Researcher: The target is a bacterial protein with an ArsR-type helix-turn-helix domain.

Its sequence is: MTIDLELTPKQKRPAGERCCEPVVYPDVDREQAIRLAEVAKALGDPIRLQLVDVLRRHAGKVCVCELVPLFDVSQPTLSHHLKKLRDAGLVDSERRGLWAYYYVLPHALGELGAWLR

The starting minibinder is: SEIEEVKQALIRIIQFIIEKGRKRLPKGTLAFGKEVVKELEENEPSREELRAVAAFALFIVNRHPFLGEEVKRQVLDARRRL

Where does the binder sit?

Modeller: Its second and third helices cover target residues C63 to Q75, a partly helical stretch, and the region around target L98 and W99. All structures and outcomes here are computed, with binding judged from modelled interfaces rather than measured. Each candidate carries binder substitutions and is compared with the parent, the best design so far.

Researcher: What does F32->L do?

Modeller: Binder F32, in helix 2, lies against target C65, V68, Q75 and L98. Leucine is strongly disfavored by the calculation. No reliable binding pose emerges, probably because leucine cannot fill the space the aromatic ring spans.

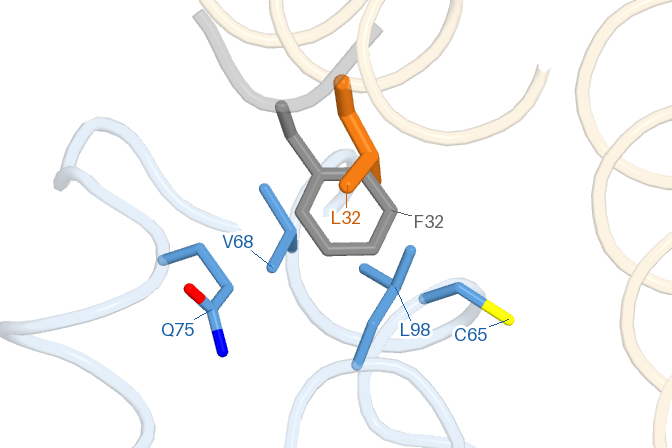
F32->L near target C65, V68, Q75 and L98, with the old side chain gray, the new one orange and target residues blue. Only one of the repeated predictions is pictured each time, with dashes for its possible hydrogen bonds; a bond that most other predictions lack is treated as absent in the text.

Researcher: And A55->K, in helix 3?

Modeller: The alanine grazes target E66. Predicted binding is about the same, so the parent stays. Lysine forms a salt bridge with E66, but the cost of desolvating the charges may cancel the benefit.

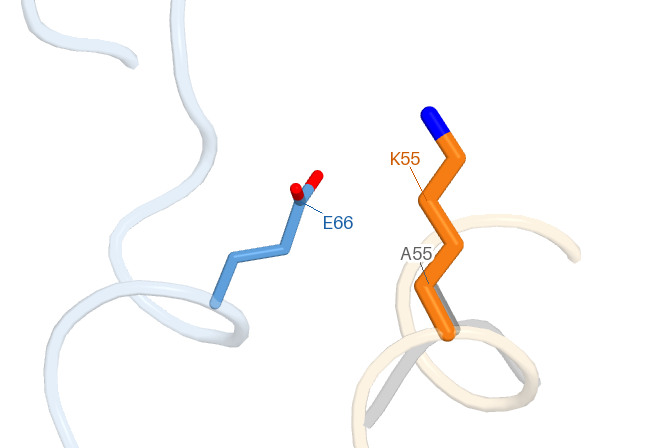
A55->K beside target E66.

Researcher: What about F32->E + A52->K?

Modeller: Binder F32 covers the patch around target C65, and binder A52 meets target W99. The pair is strongly disfavored, with no dependable pose. Burying charges on a largely nonpolar surface is a likely cause, though their effects cannot be separated.

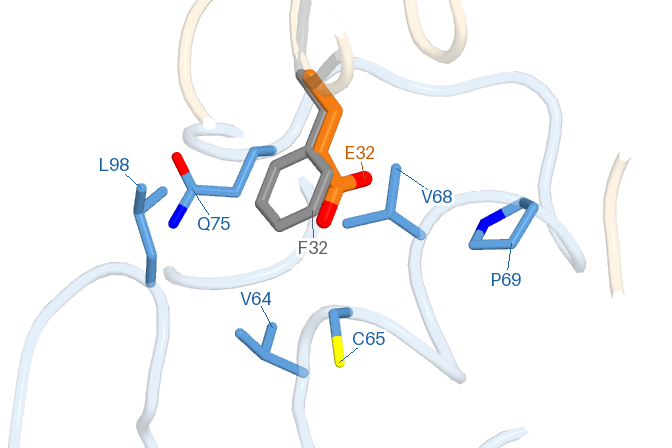
F32->E overlaid on the parent's pose, near target C65, V68 and Q75.

Researcher: How does F59->I fare?

Modeller: This helix 3 phenylalanine rests on target P69 and L70. Predicted binding is much stronger, and the candidate becomes the parent. Isoleucine contacts target E66 and P69, binder I60 reaches P69, and binder R63 hydrogen-bonds to the target backbone at P69 and L70. The smaller side chain may let the helix settle closer.

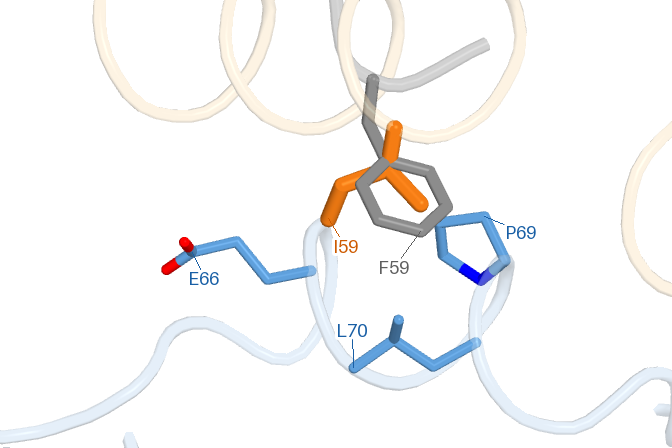
F59->I beside target E66, P69 and L70.

Researcher: What happens with A52->V + V53->R + I60->W?

Modeller: In this parent, A52 touches target C63, C65 and W99, V53 touches target W99, and I60 touches target P69. The calculation strongly disfavors the combination and yields no convincing pose. All three side chains grow, so crowding along helix 3 is plausible.

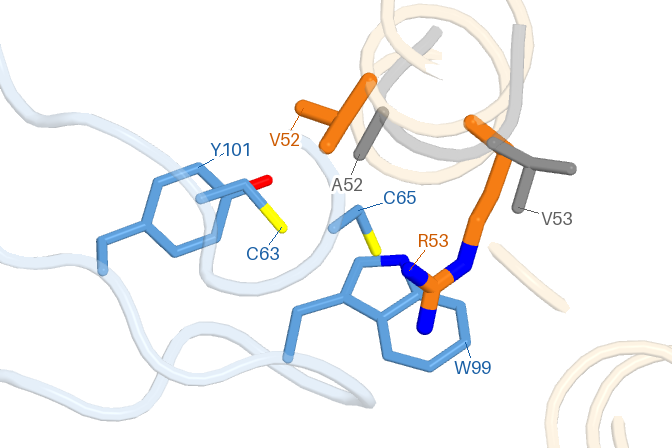
A52->V + V53->R overlaid on the parent's pose, near target C63, C65, W99 and Y101.

Researcher: And A52->G alone?

Modeller: Alanine's methyl group sits among target C63, C65 and W99. Without it, predicted binding is weaker. Glycine only brushes C65, and binder F32 loses target V64. Glycine probably leaves a gap and may loosen the helix.

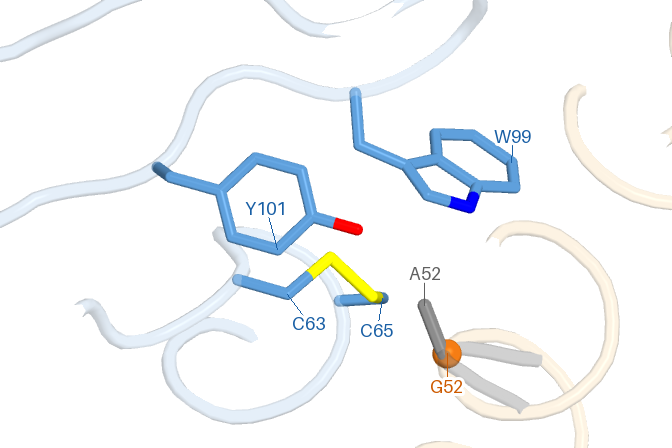
A52->G among target C63, C65, W99 and Y101.

Researcher: What about E35->D + E49->D?

Modeller: Binder E35 has no steady target contact. Binder E49 lies along target G97, L98 and W99, hydrogen-bonding to the L98 backbone and, through its own backbone, to W99. The pair is favored and becomes the parent. Binder D49 keeps both bonds, D35 skims target Q75, and binder E48 gains target R96, although binder A52 loses W99. A shorter acid may fit the target loop better, but neither substitution is isolated.

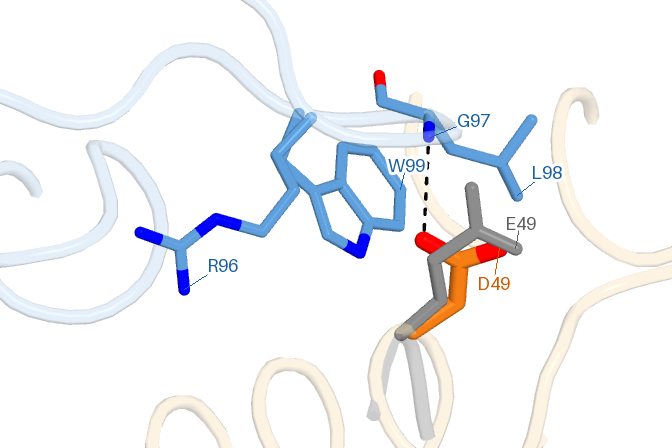
E49->D beside target R96, G97, L98 and W99.

Researcher: How does V36->S + F56->W compare?

Modeller: Binder V36 contacts target W99, and binder F56 covers target C65 and P69. Predicted binding weakens. Serine scarcely reaches W99, while the new tryptophan keeps phenylalanine's partners. Binder F32 and A52 gain W99, but I59 loses target L70. Lost nonpolar contact at 36 or extra bulk at 56 could be responsible.

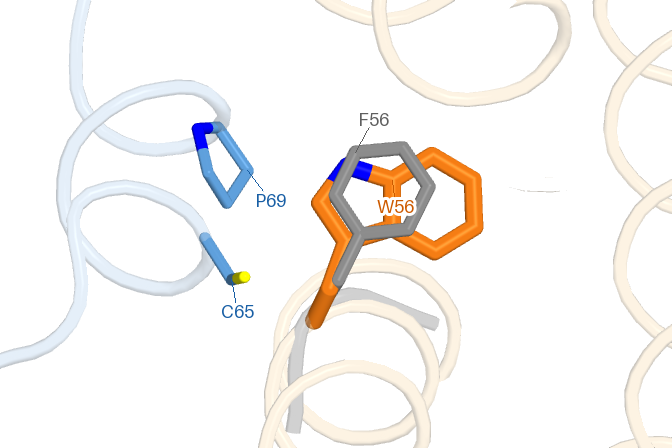
F56->W against target C65 and P69.

Researcher: And F32->S + D49->Y + A55->Y?

Modeller: In the parent, F32 touches target V64, C65, V68 and Q75, D49 bonds to target L98 and W99, and A55 meets target E66. This candidate is strongly disfavored and has no trustworthy pose. It plausibly empties one patch while crowding others.

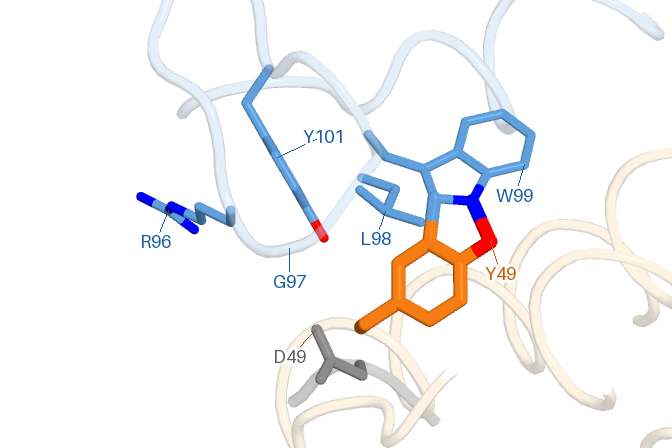
D49->Y near target R96, L98, W99 and Y101.

Researcher: What does F32->I + D49->P + F56->L give?

Modeller: Both binder phenylalanines contact target C65, and the aspartate bonds to target L98 and W99. Predicted binding is far weaker, with the pose unresolved. Losing both rings probably reduces packing, and proline lacks the amide hydrogen that a backbone bond may need.

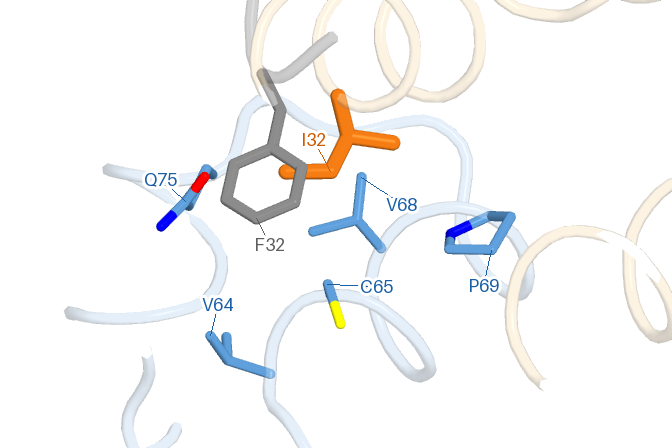
F32->I near target V64, C65, V68, P69 and Q75.

Researcher: What about F32->Y + D49->W?

Modeller: Binder F32 occupies the patch around target V64 and V68, while binder D49 sits against target L98. The calculation strongly disfavors the pair and cannot place it reliably. Tyrosine's hydroxyl may be hard to bury, or tryptophan too large for the loop, so tyrosine alone remains an open question.

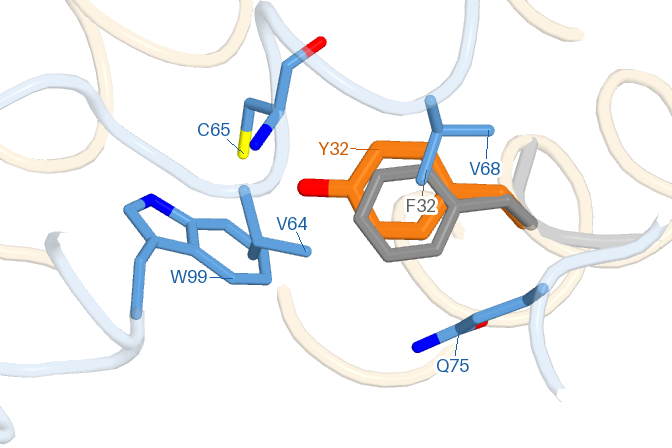
F32->Y overlaid on the parent's pose, near target V64, C65, V68, Q75 and W99.

Researcher: And A52->L + F56->R?

Modeller: The alanine touches target C63 and C65, the phenylalanine target C65 and P69. Predicted binding is much weaker, and no clear pose results. Leucine may overfill a tight space, while arginine brings charge to a nonpolar contact.

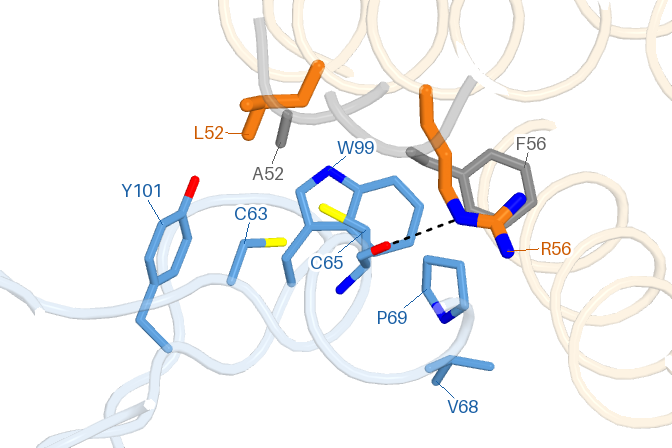
A52->L + F56->R near target C63, C65, P69 and W99.

Researcher: How does T29->I fare, in helix 2?

Modeller: The threonine lightly touches target V68 and P69. The calculation has no real preference, so the parent is kept. Isoleucine rests on P69 and binder A52 regains target W99, but binder I59 loses target L70, perhaps an even trade.

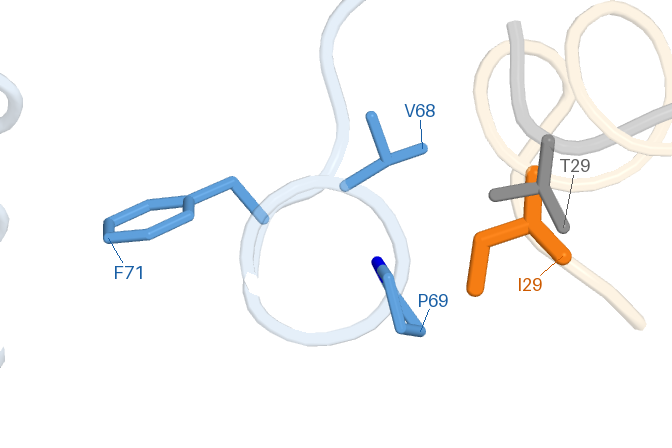
T29->I beside target V68, P69 and F71.

Researcher: What happens with E39->W?

Modeller: This helix 2 glutamate lies against target W99. The substitution is strongly disfavored. The new ring still touches W99, which binder A52 also gains, but A52 loses target C65 and binder F32 loses target V64. Its bulk may tilt the binder away from that patch.

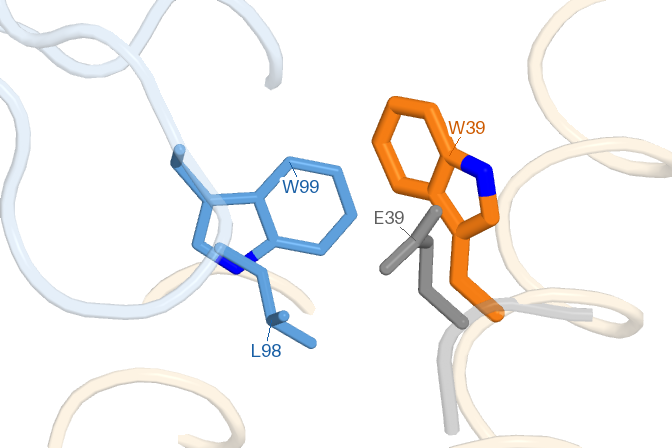
E39->W beside target L98 and W99.

Researcher: And its neighbor, L40->F?

Modeller: The leucine just reaches target L98 and W99. Phenylalanine gives weaker predicted binding. It contacts L98 and binder F32 gains W99, but binder D49 loses its backbone bond to W99 and I59 loses target L70. The larger ring may push the binder out of register.

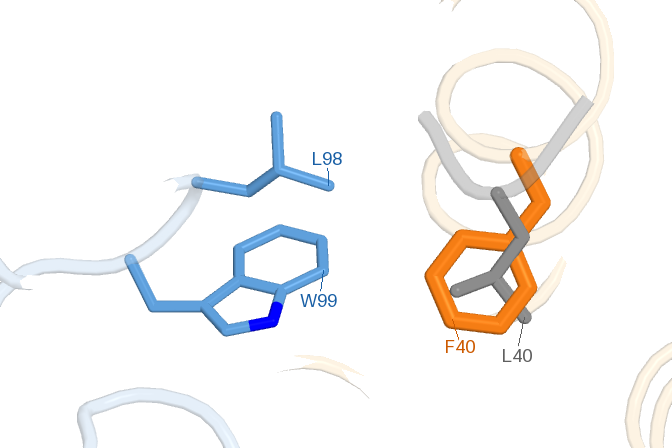
L40->F beside target L98 and W99.

Researcher: What about E39->I + L40->V + I60->T?

Modeller: In the parent, E39 contacts target W99, L40 grazes target L98 and W99, and I60 rests on target P69. The calculation favors this candidate, which becomes the parent. Binder I39 meets both L98 and W99, V40 and A52 meet W99, and T60 only brushes P69. Compact nonpolar side chains probably enclose the target tryptophan better, though no single substitution can take the credit.

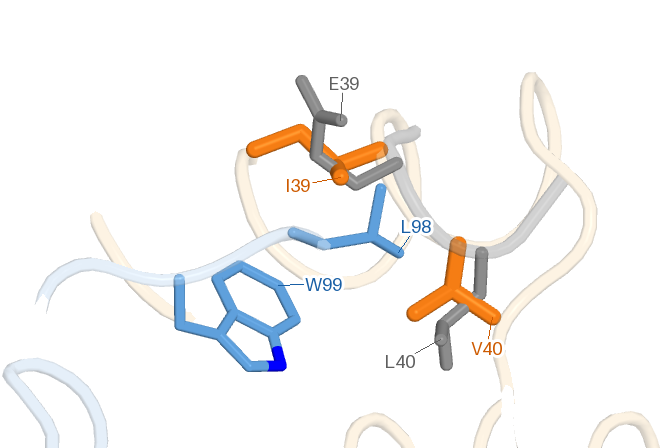
E39->I + L40->V beside target L98 and W99.

Researcher: And I39->M?

Modeller: The isoleucine lies against target L98 and W99. Predicted binding is essentially unchanged, and the parent stays. Methionine keeps both contacts, suggesting that either medium-sized nonpolar side chain fits.

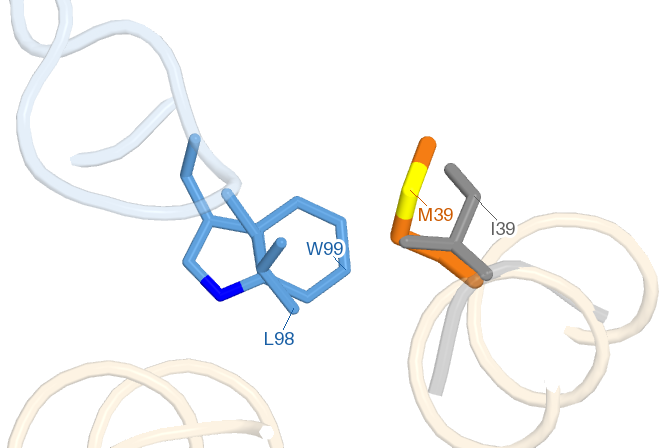
I39->M beside target L98 and W99.

Researcher: Which design ranks highest overall?

Modeller: The one carrying E35->D + E39->I + L40->V + E49->D + F59->I + I60->T. Its interface is confidently modelled, and its predicted binding is much stronger than the starting design's.

Its sequence is: SEIEEVKQALIRIIQFIIEKGRKRLPKGTLAFGKDVVKIVEENEPSREDLRAVAAFALITVNRHPFLGEEVKRQVLDARRRL

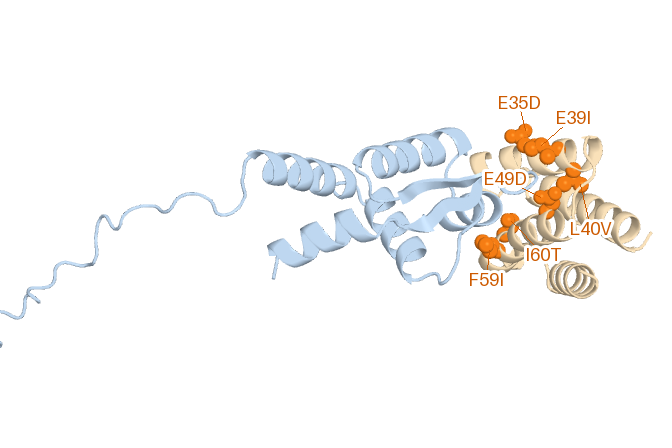
The whole final complex, with the target pale blue, the binder pale orange and side chains that differ from the start as orange spheres.

Researcher: What does this target want from a binder?

Modeller: The predictions favor a closely fitted nonpolar core around target C65. That means phenylalanine at binder position 32, alanine at 52, and probably phenylalanine at 56, which changes only alongside other positions. At 59, they prefer isoleucine to phenylalanine against target P69. Around target L98 and W99, they favor modest hydrophobic side chains: isoleucine or methionine at binder position 39, with valines at 36, 40 and 53, although the evidence for those valines comes from combined substitutions.

Polar contacts border this core in the model. Binder D49 hydrogen-bonds to target L98 and W99, binder E48 pairs with target R96, and binder R63 bonds to the target backbone and pairs with target D72.

The predictions argue against leucine at 32, glycine at 52, large aromatic rings at 39 or 40, and combinations that put charge into the core or replace both F32 and D49.